Client: The target is kinesin light chain from leotiomyceta, possibly just one domain of it.

Target sequence: METRKRVLGEEHPSTLTSMNNLAFTWKGQGRDADALRLMNQCLELLMKVLGMSHPNTVSALTTLLQWSGVDLESLSSMVGDASTTRNE

Starting minibinder: SDDDEEFRERARELLKAAVKILKKGEAKGEVEVNGIKYNVEIAIRADKTIIIVTLTFTEVEDPANTIVIELRFLFPDDNGSLVEVEIPIRLKQ

Predicted structure:
Amino acid sequence: METRKRVLGEEHPSTLTSMNNLAFTWKGQGRDADALRLMNQCLELLMKVLGMSHPNTVSALTTLLQWSGVDLESLSSMVGDASTTRNE
Amino acid sequence: SDDDEEFRERARELLKAAVKILKKGEAKGEVEVNGIKYNVEIAIRADKTIIIVTLTFTEVEDPANTIVIELRFLFPDDNGSLVEVEIPIRLKQ
């Protein structure tokens, strides 16, 4: 185990991997609120460091949505919400 | 009427297929609906408590045909809890 992440700062990709791994560990321990908070922080940093379309950023978002109770498989049934149509 | 329903069904199938790309943690991929192939690009942006996911479907054989599905997730809690999902659909010509 190297300590390079202290030298390179908290936004280095290996530091973000450590945050992601810790969030999953907390989730597995039943610390749901802590895991959500850390994953949300991880997503914010991923967007800044790796960009909005980076696979790791997308993966963190997907994880956050699933932990928040979003059923990704059922999103398609929400297409055609009447709120997208206005008659004036 | 029939055109609106056909468009909604196509959008539902495109989104359903793109969810598989999202679950893999990928930002790009290819999907096929009713024999038509699309390139898919996924982009994420945030504005305070709103996370916006844009899925852009570009028809492989006719790139002028582009469909954009935008997912909006409202997270008013600091814990990332979801309270609202909107799925506006835009057809880019």

Consultant: The structures and outcomes here all come from computation, not from measurement.

Client: Characterise the binding outcome of I87V in the binder.

Consultant: Predicted binding is essentially unchanged, so the starting design stays the baseline. On the binder's fifth strand, I87 rests against target L75 and M78, while the shorter valine meets target V79 instead. One hydrophobic contact seems to make up for the others.

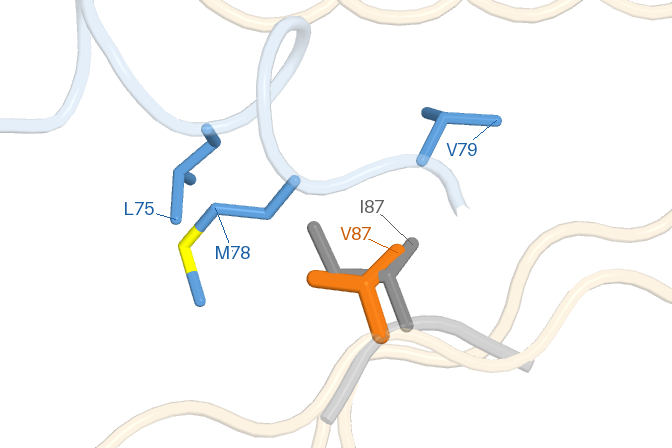
Binder mutation I87V, with the old side chain in gray, the new one in orange, and target L75, M78 and V79 in blue. In every panel, a dashed line is a polar contact in that particular model; only those that persist from model to model count as bonds in the text.

Client: Would the F73Q mutant bind more weakly than the baseline, or more strongly?

Consultant: More weakly, by prediction. F73, on the binder's fourth strand, lies against target L65, and with glutamine the binder has no reliable placement. A polar amide is probably a poor substitute for an aromatic ring beside that leucine.

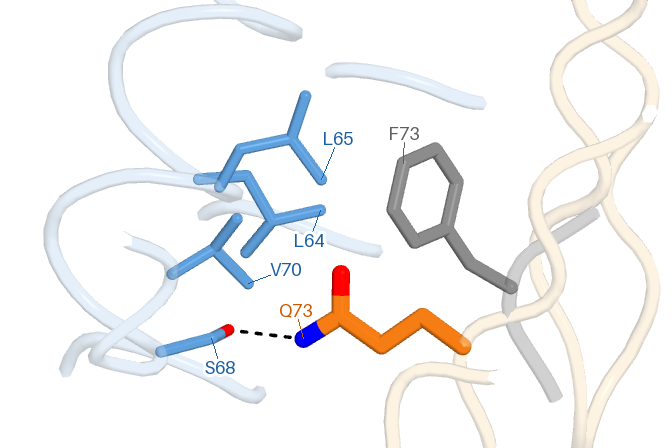
F73Q beside target L64, L65, S68 and V70.

Client: Suppose someone swaps in L15A. Is that an upgrade?

Consultant: No, a predicted downgrade. L15 reaches from the binder's first helix to target L75 and S76. The mutant's position on the target is uncertain, plausibly because alanine is too short to fill the space leucine occupies.

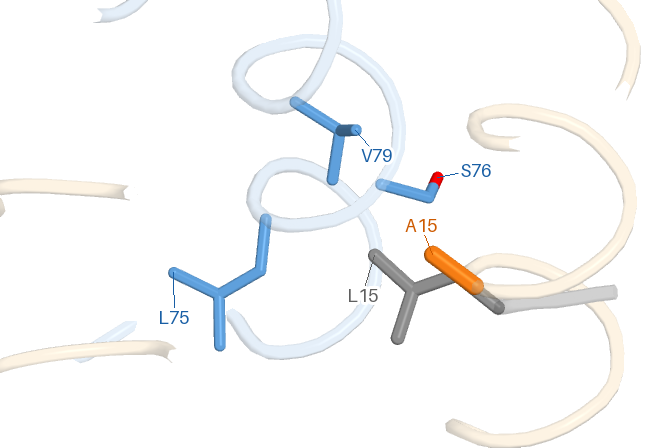
L15A with target L75, S76 and V79.

Client: Give me a call on K23R: keep, cut, or indifferent?

Consultant: Indifferent; computed binding is flat, and K23 stays. This first-helix lysine forms a salt bridge with target E73. Arginine preserves the positive charge and the bridge, and also leans on target L72, with no evident benefit.

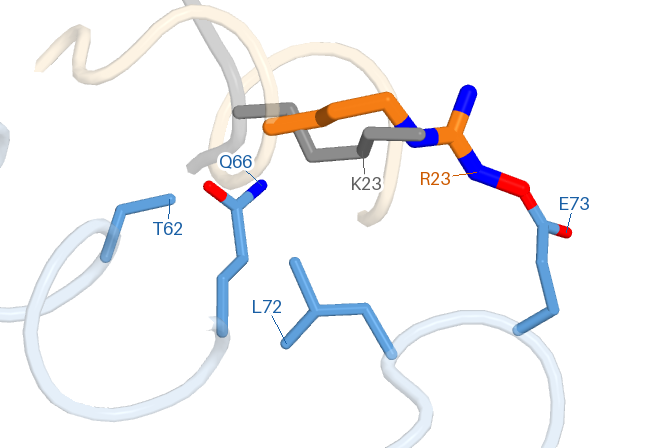
K23R among target T62, Q66, L72 and E73.

Client: Indicate whether K16L, G25V and F73A together raise, lower, or preserve binding.

Consultant: They lower predicted binding, leaving no dependable pose. In the baseline, binder K16 only grazes target S76, and loop residue G25 skims target P55, V58 and S59. Losing the F73 ring from target L65 is a reasonable suspect, given F73Q, but this mutant cannot separate the three.

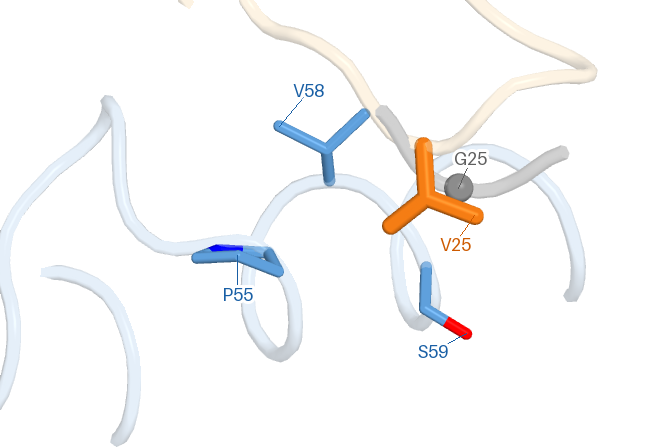
G25V near target P55, V58 and S59.

Client: Does the mutant with R12I, A27L and F75K bind more tightly than the baseline?

Consultant: No, it is expected to bind less tightly. Binder R12 normally lies along target S76 and V79, while in the binder's loops A27 meets target S53 and F75 covers target L64 and L65. A charged lysine may suit those leucines poorly, but with no trustworthy complex the cause stays open.

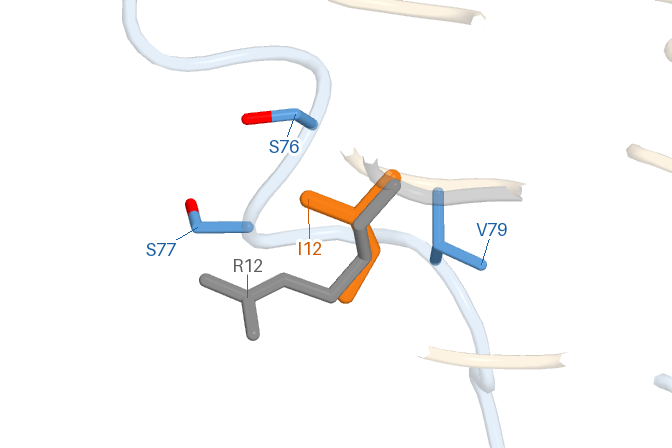
R12I, with the mutant laid onto the earlier design's pose, near target S76, S77 and V79.

Client: How would you characterise R12H, E26M and I42H together?

Consultant: Impaired binding, as modelled, with no settled docking. Histidine replaces the long binder arginine beside target S76 and V79. The binder's loop residue E26 only brushes target V58, and its second-strand I42 makes a backbone hydrogen bond to target S53. These contacts don't single out a culprit.

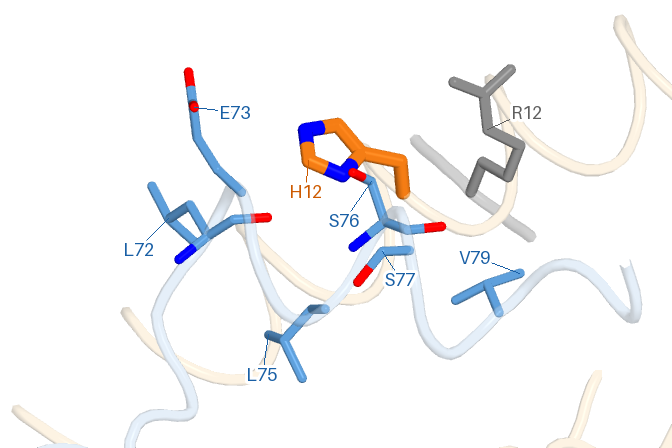
R12H with target residues including L75, S76 and V79.

Client: Would I42P make binding weaker or stronger?

Consultant: Probably neither; the predictions are roughly equal, and the baseline stands. Proline retains the backbone hydrogen bond to target S53. Since proline has no amide hydrogen to donate, that bond presumably uses the binder's carbonyl oxygen, which both residues offer.

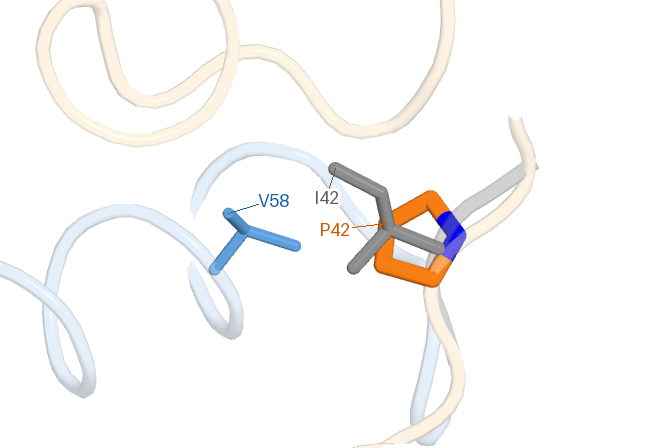
I42P next to target V58.

Client: Suppose K16N, V19R and F73I go in together. An upgrade?

Consultant: No, a computed downgrade, without a convincing bound arrangement. Binder K16 has little contact to lose at target S76, but first-helix V19 sits against target L72, and F73 against target L65. Putting charge beside one leucine or removing the ring from the other could each be costly.

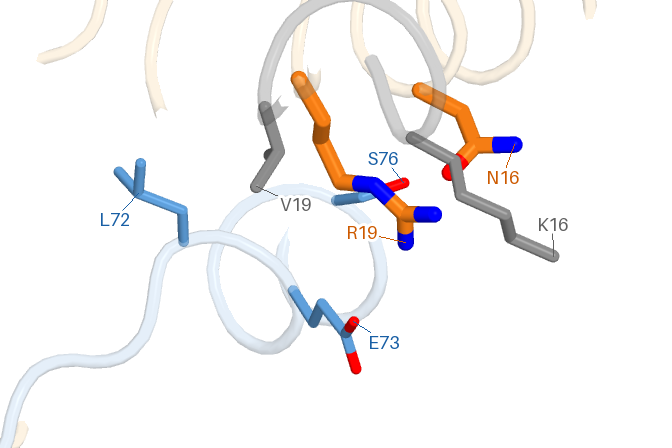
V19R and K16N facing target L72, E73 and S76.

Client: Keep, cut, or indifferent on R8L, L22G and I44F together?

Consultant: Cut; predicted binding worsens and the placement becomes unclear. In the baseline's first helix, R8 touches target G80 and L22 makes a backbone hydrogen bond to target T62. Second-strand I44 pairs backbones with target M52 and nestles among target T57, V58 and L61. Glycine might loosen the helix, or phenylalanine crowd that pocket, but neither is isolated.

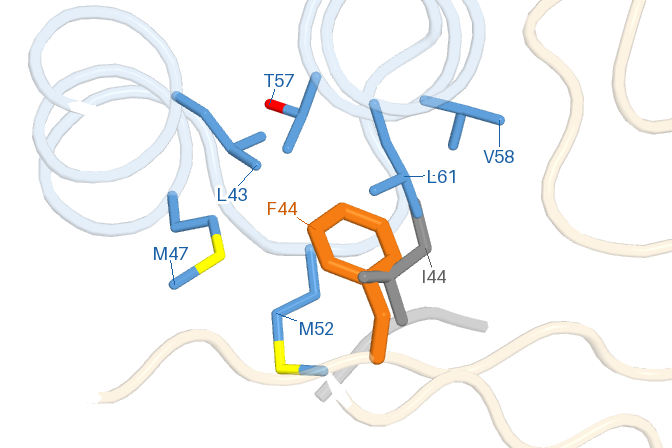
I44F amid target L43, M47, M52, T57, V58 and L61.

Client: Does V19L raise, lower, or preserve binding?

Consultant: It preserves it in the prediction, so V19 remains. Leucine holds on to target L72 and extends to L75, which binder L15 stops touching. Binder F73 gains target V70 and binder L82 gains target S68, yet the packing seems to be redistributed more than improved.

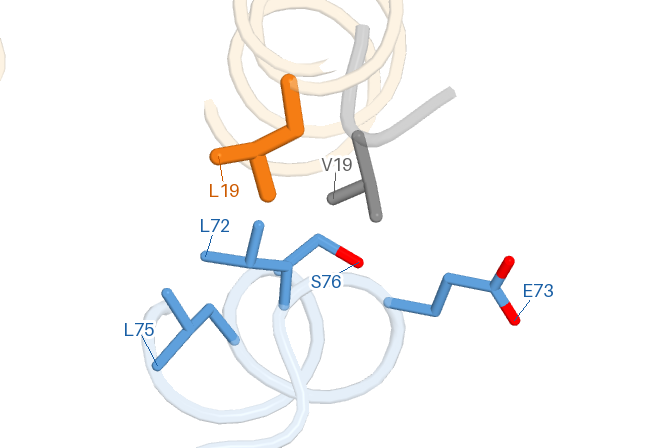
V19L beside target L72, E73, L75 and S76.

Client: Does combining L15S, G80S and V85L in the binder give tighter binding?

Consultant: No, modelled binding is looser, with no well-defined complex. In the baseline, the binder's loop residue G80 makes a backbone hydrogen bond to target S68, and its fifth-strand V85 contacts target M78. Shrinking binder L15 beside target L75 and S76 echoes L15A, though the other mutations may contribute.

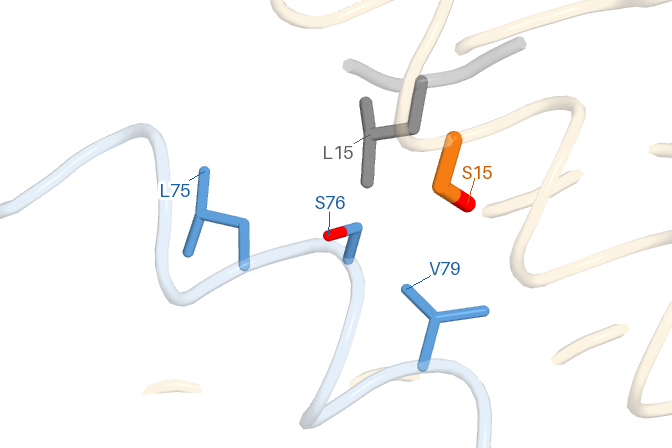
L15S near target L75, S76 and V79.

Client: Characterise the outcome of P88Q.

Consultant: Greatly improved binding is predicted, and this becomes the baseline. Neither residue at this fifth-strand position touches the target consistently. Elsewhere, binder R8 gains hydrogen bonds to the backbone of target V79 and A82, binder I87 gains target V70, and binder I89 leaves target V79. The effect looks indirect: proline restricts the backbone and lacks an amide hydrogen, so replacing it may let the strand pair more regularly.

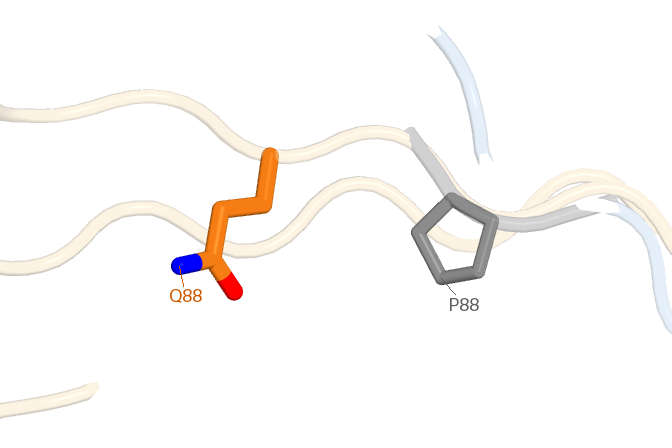
P88Q, with the old binder laid onto the new pose and no target residue close enough to draw.

Client: Would adding A43L, F73M and L91V bind weaker or stronger than this baseline?

Consultant: Weaker, the prediction suggests. Binder L91 packs against target V79 and A82 and pairs backbones with S83 and T85; valine instead meets target R86 and N87, hinting at a shifted strand pairing. Binder M73 keeps target L65 but loses L75, while binder L43 settles on target M52, which alanine hardly reaches. Binder D47 also nears the like-charged target E44. Any of these could matter.

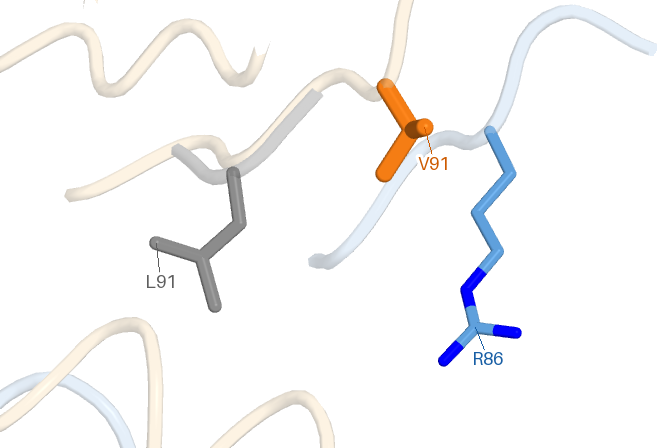
L91V near target R86, with the old binder laid onto the new pose.

Client: Suppose someone introduces K16Y, E26F and I44M. Is that an upgrade?

Consultant: No, an expected downgrade. Both new aromatic rings remain at the fringe of the interface. Binder M44 touches target M47, M52 and L61, but gives up isoleucine's packing with T57 and V58 and its backbone pairing with M52. Binder I42 also loses its bond to target S53, so a disturbed second strand is plausible, though the mutations aren't separated.

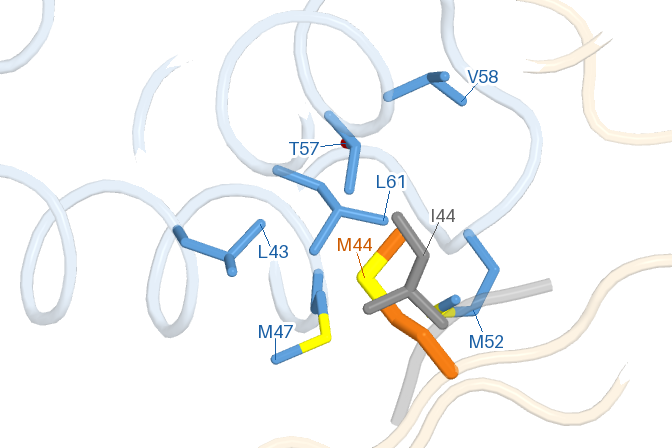
I44M among target L43, M47, M52, T57, V58 and L61.

Client: Your call on I44V: keep, cut, or indifferent?

Consultant: Keep; predicted binding improves, and I44V joins P88Q in the baseline. Valine lets go of target T57 but retains M47, V58, L61 and the backbone pairing with M52. Binder I42 now reaches target V58, and binder K23 reaches target L72. Valine shares isoleucine's strand-friendly beta branching, and its smaller size may allow a closer fit.

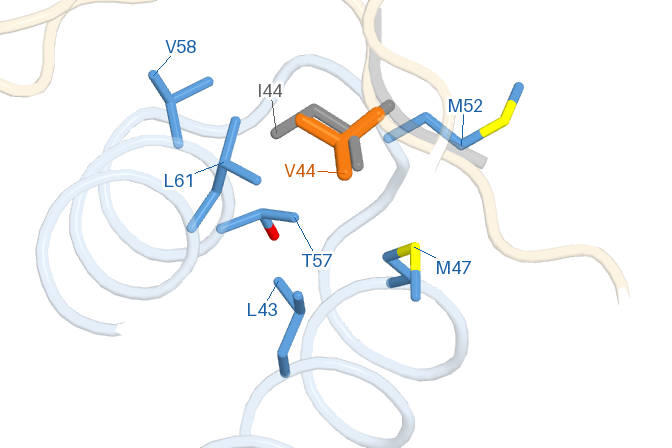
I44V among target L43, M47, M52, T57, V58 and L61.

Client: Indicate whether R8K raises, lowers, or preserves binding.

Consultant: It preserves computed binding, so R8 stays. Arginine donates hydrogen bonds to the backbone of target V79 and A82; lysine bonds to target G80 and A82 while resting on V79. Either long, positive side chain appears to suit these backbone carbonyls.

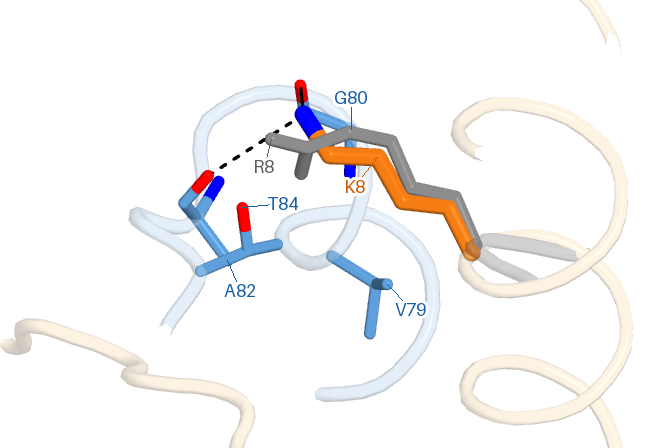
R8K alongside target V79, G80, A82 and T84.

Client: Does the mutant with F75Y, E86K and I89A bind more tightly than the baseline?

Consultant: Yes, more tightly by prediction, and all three carry forward. Binder Y75 keeps the ring against target L64 and S68 and adds a hydrogen bond to S68. Binder A89 sheds isoleucine's packing with target M78 and A82 but pairs backbones with D81 as well as S83. Binder position 86 has no lasting contact either way. The new bonds may outweigh those binder R8 loses to target V79 and A82, but no single mutation can take the credit.

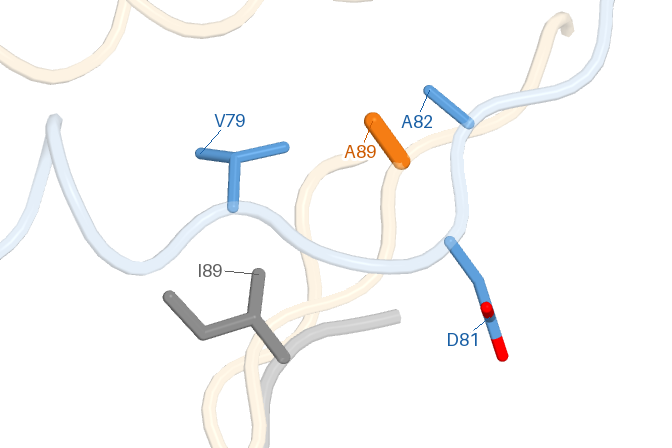
I89A near target V79, D81 and A82, with the old binder laid onto the new pose.

Client: Characterise the binding outcome of I51Y.

Consultant: Impaired binding is predicted, so the baseline holds. I51, on the binder's third strand, touches target L43. Tyrosine hydrogen-bonds to target N40 and E44 and spreads over L43, E44, M47, L61 and L64. Despite some further gains, binder V44 loses target L43, binder R12 loses target S76, and binder I42 loses its bond to target S53. The bulky ring may win its contacts by displacing a better arrangement.

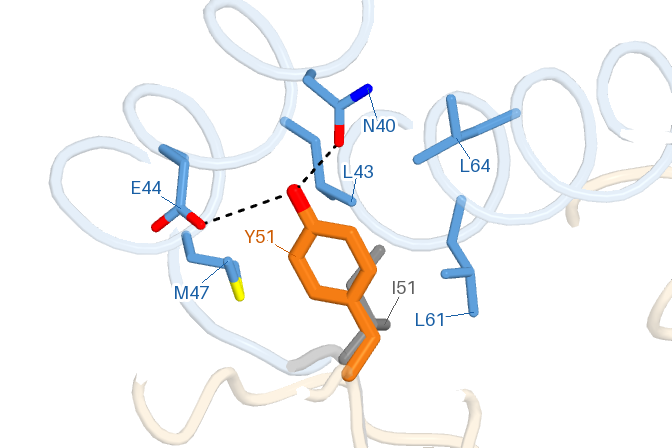
I51Y surrounded by target N40, L43, E44, M47, L61 and L64.

Client: Which design comes out best overall?

Consultant: The one carrying I44V, F75Y, E86K, P88Q and I89A. It is predicted to bind far better than the start, with a confidently modelled interface.

Final sequence: SDDDEEFRERARELLKAAVKILKKGEAKGEVEVNGIKYNVEIAVRADKTIIIVTLTFTEVEDPANTIVIELRFLYPDDNGSLVEVKIQARLKQ

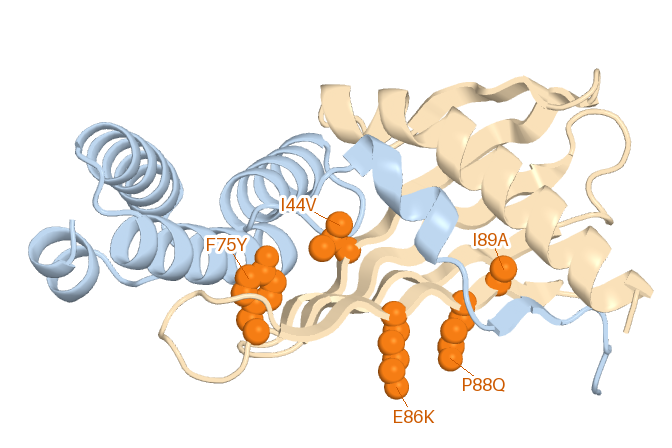
The whole final complex, with the target in pale blue, the binder in pale orange, and side chains that differ from the start as orange spheres.

Client: What does this target want from a binder?

Consultant: The predictions favor hydrophobic packing against its helices, combined with backbone pairing. On the binder's first helix, that means leucine at 15 against target L75 and S76, valine or leucine at 19 against target L72, and lysine or arginine at 23 opposite target E73. Either positive residue also serves at binder position 8. Aromatic rings are favored at binder 73 and 75: phenylalanine on target L65, and tyrosine, supported only as part of a combination, on target L64 and S68.

For pairing, they favor a compact, branched valine at binder 44, whose backbone meets target M52 while its side chain fits target L43, V58 and L61. The largest predicted gain comes from replacing proline with glutamine at binder 88. In the final model, binder I87 and A89 pair with target G80, D81 and S83, and binder Q88 itself hydrogen-bonds to target D81.

The predictions argue against proline at binder 88, although it is tolerated at 42, and against alanine at 15, glutamine at 73 and tyrosine at 51. Methionine and phenylalanine at 44 are suspect too, but appear only alongside other mutations. Extra contacts seem worthwhile only when the surrounding fit survives them.